The target is an HTH LytTR-type domain-containing protein from Spirosomataceae: MKTTPNFSKLHVPVKIGSRMKVFPNQILMLKADQNYTHVFLKNGSKILSSTTMGTIEKRLEGNDFFRVNRSTVINTRHIIKTGTKNLEIQTTKTDKPVLVKISRRRTKPFLAFTNLNN

The starting binder is an antibody Fv, numbered sequentially along each chain: VH: QVQLVQSGAEVKETGESLNISCKVSGNISTAQRISWVRQMPGNGLEWMGRIFINYGKANYRPSFQGHVTISADKSTSTAYLQWRSLKASDTAMYYCARLVYILNKGGTLTITIDIWGQGTMVTVSS VL: EIVMTQSPLTLPVTPGAPASISCRSSQSLYYYRGIYGLDWYLQKPGQSPQLLIYLGSNRFSGVPDRFSGSGSGTDFTLKISRVEAEDVGVYYCMQNYYSFDFGQGTRLEIK

Co-folded model of the target and the binder:
């Protein structure tokens, strides 16, 4: 088969490891683990990468990703609710949202990034 | 409040270059997401790509990758759509449009297009 | 990519009568708690598109209450309870959950 159906027609894949590329719209969030990064995908998979979160975050510039605290970068396209200090991120495998905490220093930048300043 | 003001209509020949602009006026936002949308004659709307003005990085629908360049000037809050070499099939109305996060009554967040520019008609003759 | 299919493509309506426009997506647009990631736009003659409905059923600021959106899964409907002359134009659905894919449009006409 000379053609393969894929979701890459909409976006360019981003390198998240030495041999792994993922489309940004499939990434739910990144979580730092020392010098490693847990890449959470919307399909429920989790990838452990030896690439640092800061490096992956840089590669995702121009996409809807925002660092909410020292250890967490979220895909703002997957936020379903906002609270004063928590974000709810829905995964495709469950109706239970994942709560992500915005640090105090990141709250004002988040409102600017999303233009939710009222 | 906020308006997207586009450059005027263009009449060009195949092979010529073109740069059309979309200026954000009203100075409301520090993080502007501008999309470009094509509307070919007699046809519907087609999202081409978008840019974060403050970052200067663009994302493209794959069918437009390599055929147009989306860029921005942060100091003037202006986005650009550029062709290096126009084709007759580029004849269309081009809209810029702002992507914004919005809350519904229940506090649920989504992204949408809330403001559109007036459009720039581009006519390319052979 | 999500294919968005609208029907009818042309909808002639008597002034004051109701109108109903359908939009079908190639996959579920489920978002959260019965909310779906689907928007509706109106492009009046000679004008830019304007947002009417977001998240399936939420009217954008300034949109008259005669416009309502409903639907679930892959099937969505925009209703106009009483069509007015100013409602003439082309209506587009758009999914915004994964990407930005528009339907082909429904032209509403006064007969």
């Amino acid at each position: 088969m000379k053609t393969t159906p894929n979701f890459s027609k909409l976006h360019v894949p981003v390198k998240i490891g030495s041999r792994m590329k993922v489309f940004p719209n499939q990434i739910l969030m990144l979580k730092a683990d020392q010098n490693y990064t847990h890449v959470f995908l919307k399909n429920g998979s989790k990838i452990l990468s030896s690439t640092t979160m800061g490096t992956i975050e840089k590669r995702l510039e121009g996409n809807d990703f925002f660092r909410v605290n020292r250890s967490t970068v979220i895909n703002t396209r997957h936020i379903i609710k906002t609270g004063t200090k928590n974000l709810e991120i829905q995964t495709t495998k469950t109706d239970k949202p994942v709560l992500v905490k915005i640090s105090r220093r990141r709250t004002k930048p988040f409102l600017a990034f999303t233009n939710l300043n009222n | 409040q906020v308006q997207l003001v586009q450059s005027g209509a263009e009449v060009k020949e195949t092979g010529e270059s073109l740069n059309i602009s979309c200026k954000v006026s009203g100075n409301i936002s520090t993080a502007q997401r501008i999309s470009w949308v094509r509307q070919m004659p007699g046809n519907g709307l087609e999202w081409m790509g978008r840019i974060f003005i403050n970052y200067g990085k663009a994302n493209y629908r794959p069918s437009f990758q390599g055929h147009v360049t989306i860029s921005a000037d942060k100091s003037t809050s202006t986005a650009y759509l550029q062709w290096r070499s126009l084709k007759a099939s580029d004849t269309a109305m081009y809209y810029c449009a702002r992507l914004v996060y919005i809350l519904n009554k229940g506090g649920t967040l989504t992204i949408t297009i809330d403001i559109w520019g007036q459009g720039t008609m581009v006519t390319v003759s052979s | 990519e999500i294919v968005m299919t609208q029907s009818p493509l042309t909808l002639p309506v008597t002034p004051g009568a109701p109108a109903s426009i359908s939009c079908r997506s190639s996959q579920s647009l489920y978002y959260y708690r019965g909310i779906y990631g689907l928007d509706w736009y109106l492009q009046k003659p000679g004008q830019s598109p304007q947002l009417l409905i977001y998240l399936g059923s939420n009217r954008f600021s300034g949109v008259p209450d005669r416009f309502s959106g409903s639907g679930s899964g892959t099937d969505f409907t925009l209703k106009i309870s009483r069509v007015e002359a100013e409602d003439v134009g082309v209506y587009y659905c758009m999914q915004n959950y994964y990407s930005f894919d528009f339907g082909q449009g429904t032209r509403l006409e006064i007969k």

At the site, heavy-chain Arg33 and Arg50 form salt bridges with target Asp64. CDR-H3 lies against target Thr76, Arg77, Ile79, Thr114 and Leu116 and pairs with the backbone of Ile80, which CDR-L1 also covers. All structures and binding outcomes here are computed, not measured. Residues without a chain label belong to the target.

The first design is heavy-chain R50T + N59L. The arginine pairs with Asp64, while the asparagine grazes Gly62 and Asn63. This variant is predicted to bind far less tightly than the start. No reliable pose emerges, so losing the salt bridge is only a plausible cause.

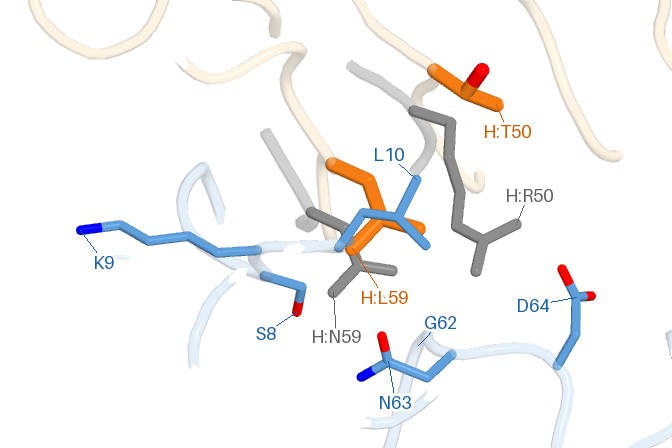
Heavy-chain R50T + N59L near target Ser8 to Leu10 and Gly62 to Asp64, with old side chains gray, new ones orange and target residues blue. These views use one predicted model apiece and draw its polar contacts as dashes; a bond that most other predictions lack is treated as absent in the text.

Heavy-chain S29P + A31Y + K57H replaces a serine brushing Asn115, an alanine without steady contact and a lysine against Gly62. Predicted affinity stands above that of the start, and this becomes the current lead. In a shifted pose, proline meets Asn115 and histidine spans Glu61 and Gly62. Tyrosine covers Ala112 and Phe113, its backbone hydrogen-bonding to Asn115. The added packing probably helps, though no substitution is tested alone.

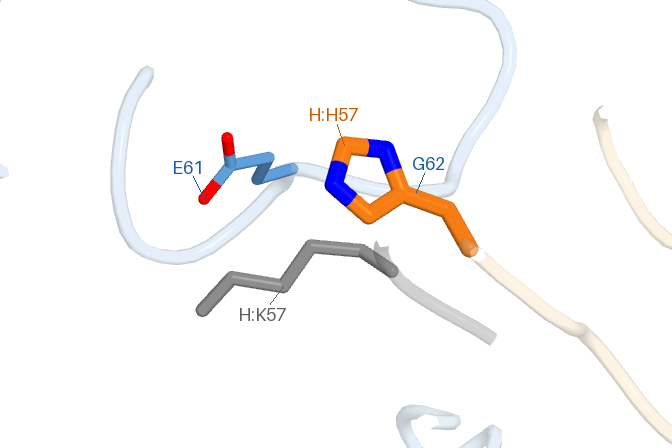
Heavy-chain K57H beside target Glu61 and Gly62.

Heavy-chain Y31D + Y101F + I111S changes that new tyrosine, another that hydrogen-bonds to Thr76, and an isoleucine against Arg77. Predicted affinity worsens sharply, with no dependable pose to inspect. Removing a bonding hydroxyl and two packing side chains together may strip away too much.

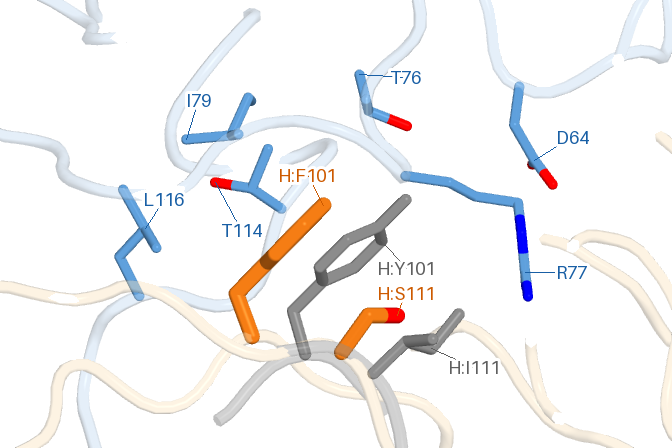
Heavy-chain Y101F + I111S near target Asp64, Thr76, Arg77 and Thr114.

Heavy-chain P29R + L109S alters the proline on Asn115 and a leucine that contacts Ile79, Thr82 and Leu116 while pairing with the Ile80 backbone. Computed affinity is much lower than the current lead's. Arginine still reaches Asn115, but serine trades the leucine's contacts for a hydrogen bond to the Ile79 backbone. It is probably too small and polar for this largely hydrophobic patch.

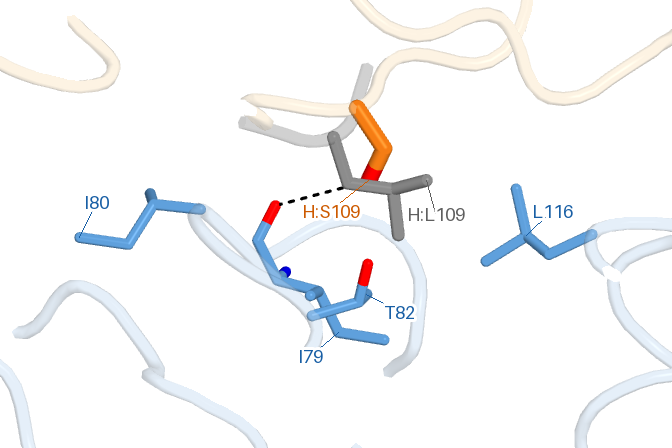
Heavy-chain L109S among target Ile79, Ile80, Thr82 and Leu116.

Next comes heavy-chain Y55D + L103P + light-chain Y31L. The heavy-chain tyrosine has no steady partner, the leucine rests on Leu116, and the light-chain tyrosine on Ile80. Next to the current lead, this design is predicted to bind worse. The new leucine's backbone bonds to Gln90, but proline hardly reaches Leu116, and heavy-chain Leu109 loses its pairing with Ile80. CDR-H3 may sit less securely.

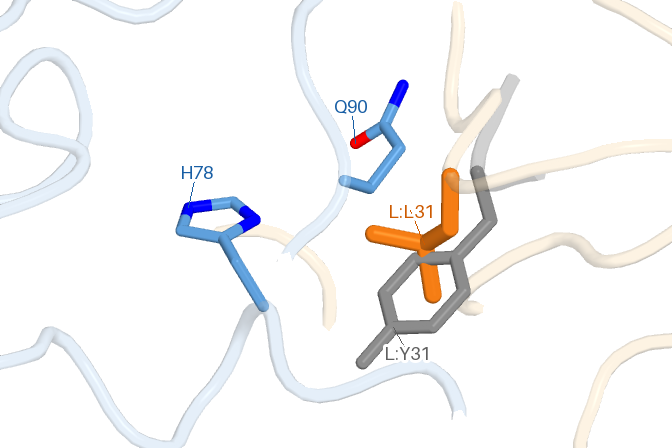
Light-chain Y31L near target His78 and Gln90, with the old binder laid onto the new pose.

Heavy-chain P29E + L109Y + light-chain Y32V revisits the proline on Asn115 and the leucine on the Ile79 patch, and changes a tyrosine on Ile80. The variant is modelled as binding far less tightly than the current lead. All three positions keep their partners, so the contacts explain little. An aromatic ring may fit the patch poorly, or CDR-H1 may miss proline's rigidity.

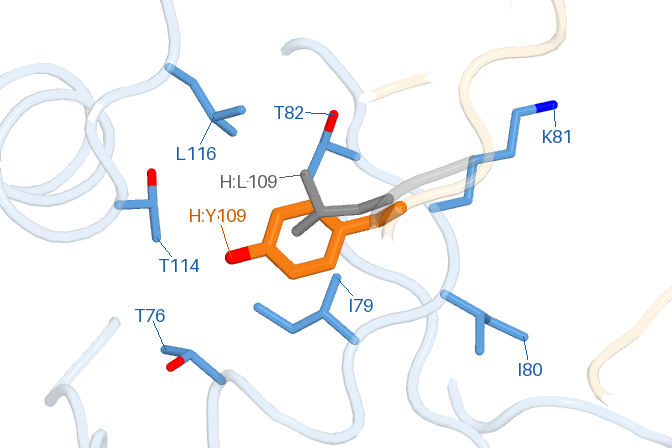
Heavy-chain L109Y among target Ile79, Ile80, Thr82 and Leu116.

Heavy-chain R50A + G56W replaces the arginine bonded to Asp64 and the Gly62 backbone, and a glycine skimming Asn6 and Phe7. Expected affinity stands below the current lead's. The pose moves, with tryptophan against Pro5 and new backbone bonds to Asn6 and Ser8. These apparently cannot repay the lost salt bridge and Ile80 pairing.

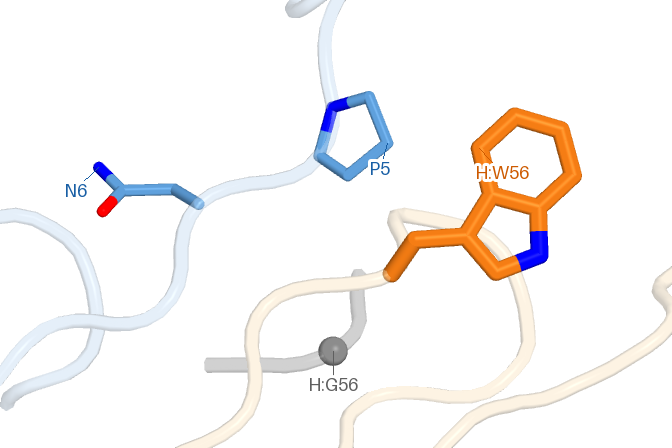
Heavy-chain G56W beside target Pro5 and Asn6.

Heavy-chain Y31Q + L109Y + light-chain Y97H changes the tyrosine on Ala112 and Phe113, the leucine on the Ile79 patch, and a tyrosine grazing Arg77, His78 and Gln90. Predicted affinity worsens greatly. Glutamine keeps the backbone bond to Asn115 but loses the helix packing, and heavy-chain Gly107 stops pairing with Thr82. Lost helix contact and extra bulk at the patch could both contribute.

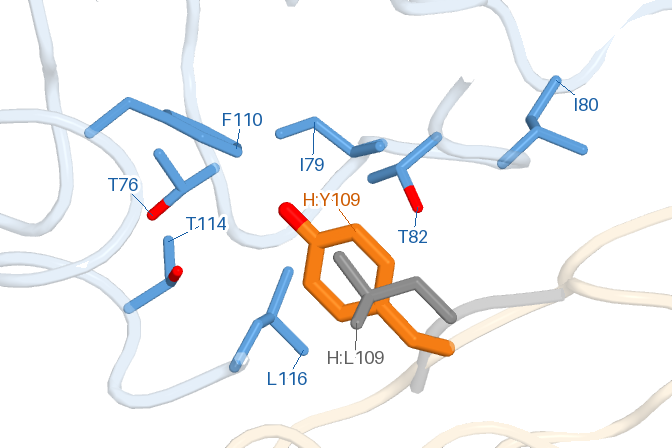
Heavy-chain L109Y near target Ile79, Thr82, Phe110 and Leu116.

Heavy-chain Y55T + light-chain Y31L + Y32N removes a tyrosine with no steady contact and both tyrosines on Ile80. Computed affinity is lower than the current lead's. Asparagine stays against Ile80, but leucine only brushes it, and heavy-chain Leu109 again loses its backbone pairing. Both designs that alter heavy-chain Tyr55 and introduce light-chain Leu31 share this loss, so either change could be responsible.

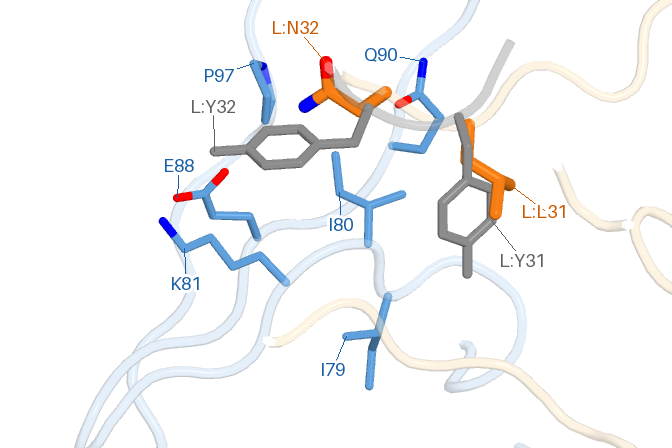
Light-chain Y31L + Y32N around target Ile80, Gln90 and Pro97.

Heavy-chain L109M + light-chain Y31Q exchanges the leucine on Ile79, Thr82 and Leu116 and a tyrosine on Ile80. Next to the current lead, the design is predicted to bind better, and it takes over. Methionine retains Ile79, Thr82 and the backbone pairing, while glutamine lies on Ile80 and light-chain Tyr32 gains Pro97. A flexible, unbranched hydrophobic side chain may suit the patch, though the gain could equally come from CDR-L1.

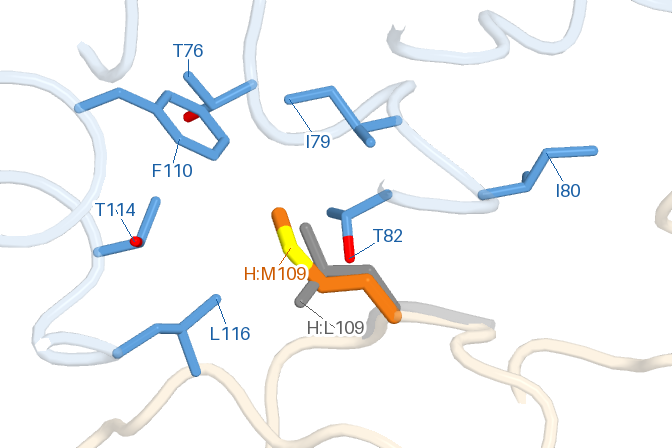
Heavy-chain L109M among target Ile79, Ile80, Thr82 and Thr114.

Heavy-chain Y101R + L103R replaces the tyrosine on Thr76 and Thr114 and the leucine on Leu116. The variant is expected to bind far less tightly than the current lead. The first arginine still bonds to Thr76, but the second scarcely meets Leu116, and backbone bonds to Asn115, Thr82 and Arg77 disappear elsewhere. Two positive charges probably sit badly on this uncharged surface.

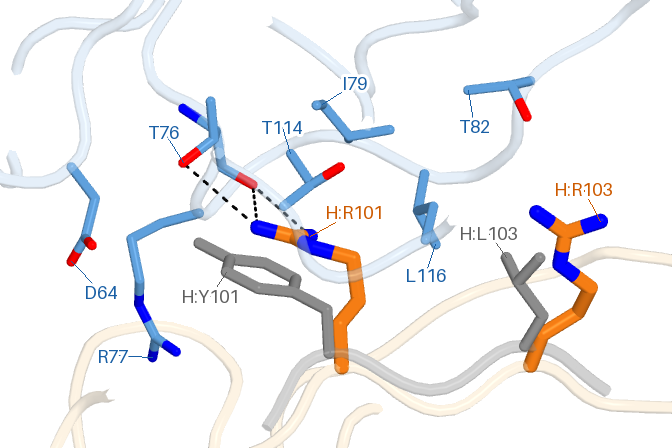
Heavy-chain Y101R + L103R near target Thr76, Thr82, Thr114 and Leu116.

In heavy-chain G107D + light-chain Y32P + R33Y, the outgoing glycine pairs with the Thr82 backbone, the tyrosine contacts Gln90, Lys96 and Pro97, and the arginine sits near the like-charged Lys81. Predicted affinity stands about level with that of the current lead, which is kept. Aspartate preserves the pairing, proline touches Ile80 and Pro97, and the new tyrosine meets Ile80 and Lys81 and hydrogen-bonds to Glu88. Relief of repulsion may be offset by lost contacts with Lys96 and Arg77.

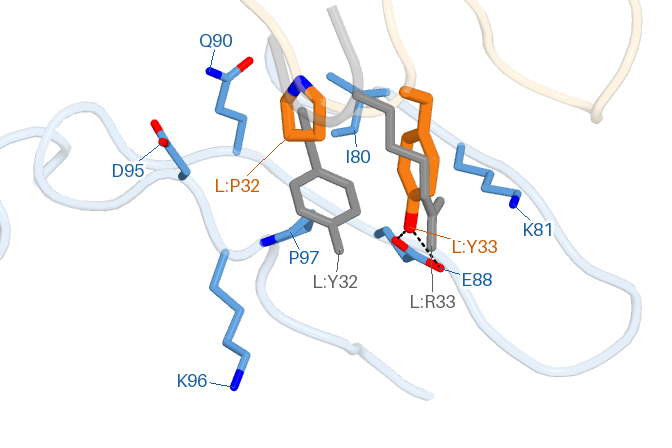
Light-chain Y32P + R33Y near target Ile80, Lys81, Glu88 and Pro97.

Heavy-chain Y31H + L103F + M109T changes the tyrosine on Ala112 and Phe113, the leucine on Leu116 and the methionine on Ile79 and Thr82. Modelled affinity worsens steeply. The pose shifts, and histidine keeps the helix packing without the Asn115 bond. Phenylalanine only grazes Leu116 and threonine retains just the backbone pairing, suggesting that CDR-H3 loses its hydrophobic grip.

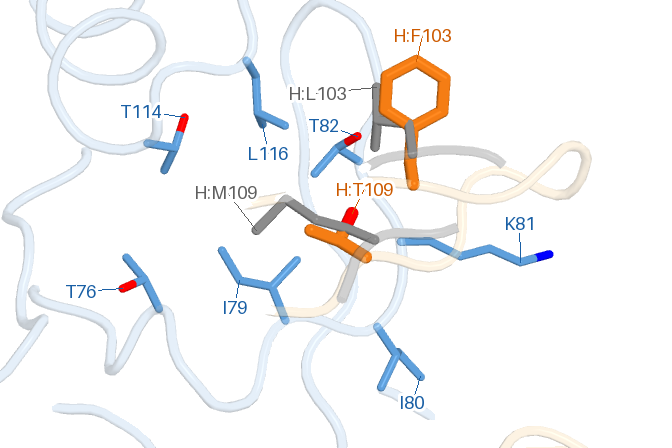
Heavy-chain L103F + M109T near target Ile79, Ile80, Thr82 and Leu116.

Heavy-chain G106E + light-chain Y98D replaces a glycine brushing Lys81 and a tyrosine whose backbone bonds to Arg77. Computed affinity is higher than the current lead's, and both substitutions are kept. Glutamate makes a backbone hydrogen bond to Lys81, while aspartate hydrogen-bonds to Asn25 and forms a salt bridge with Lys42. Acidic groups plausibly complement these lysines, although their separate contributions are unknown.

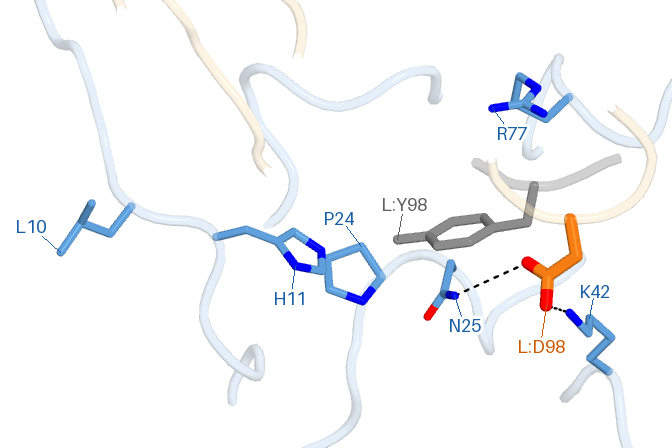
Light-chain Y98D near target Asn25, Lys42 and Arg77.

The best design carries heavy-chain S29P + A31Y + K57H + G106E + L109M and light-chain Y31Q + Y98D. It has a confidently modelled interface and is predicted to bind far better than the start: VH: QVQLVQSGAEVKETGESLNISCKVSGNIPTYQRISWVRQMPGNGLEWMGRIFINYGHANYRPSFQGHVTISADKSTSTAYLQWRSLKASDTAMYYCARLVYILNKEGTMTITIDIWGQGTMVTVSS VL: EIVMTQSPLTLPVTPGAPASISCRSSQSLYQYRGIYGLDWYLQKPGQSPQLLIYLGSNRFSGVPDRFSGSGSGTDFTLKISRVEAEDVGVYYCMQNYDSFDFGQGTRLEIK

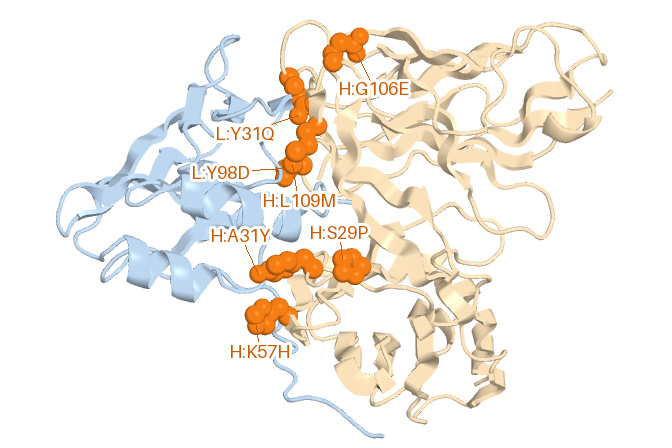
The final complex, with the target pale blue, the binder pale orange and side chains that differ from the start as orange spheres.

The predictions favor a binder that holds Asp64 with heavy-chain Arg33 and Arg50 and pairs its CDR-H3 backbone with Ile80 and Thr82. Around that pairing they favor heavy-chain Tyr101 bonding to Thr76, aliphatic heavy-chain Leu103 on Leu116, and methionine or leucine at heavy-chain 109 on Ile79. Heavy-chain Pro29 and Tyr31 suit the stretch from Ala112 to Asn115, light-chain Gln31 and Tyr32 cover Ile80, and acidic residues at heavy-chain 106 and light-chain 98 suit the nearby target lysines. Because every design combines substitutions, these preferences remain inferences. On the heavy chain, the predictions argue against removing Arg50, adding charge at 29, 31, 101 or 103, and placing small polar or aromatic side chains at 109.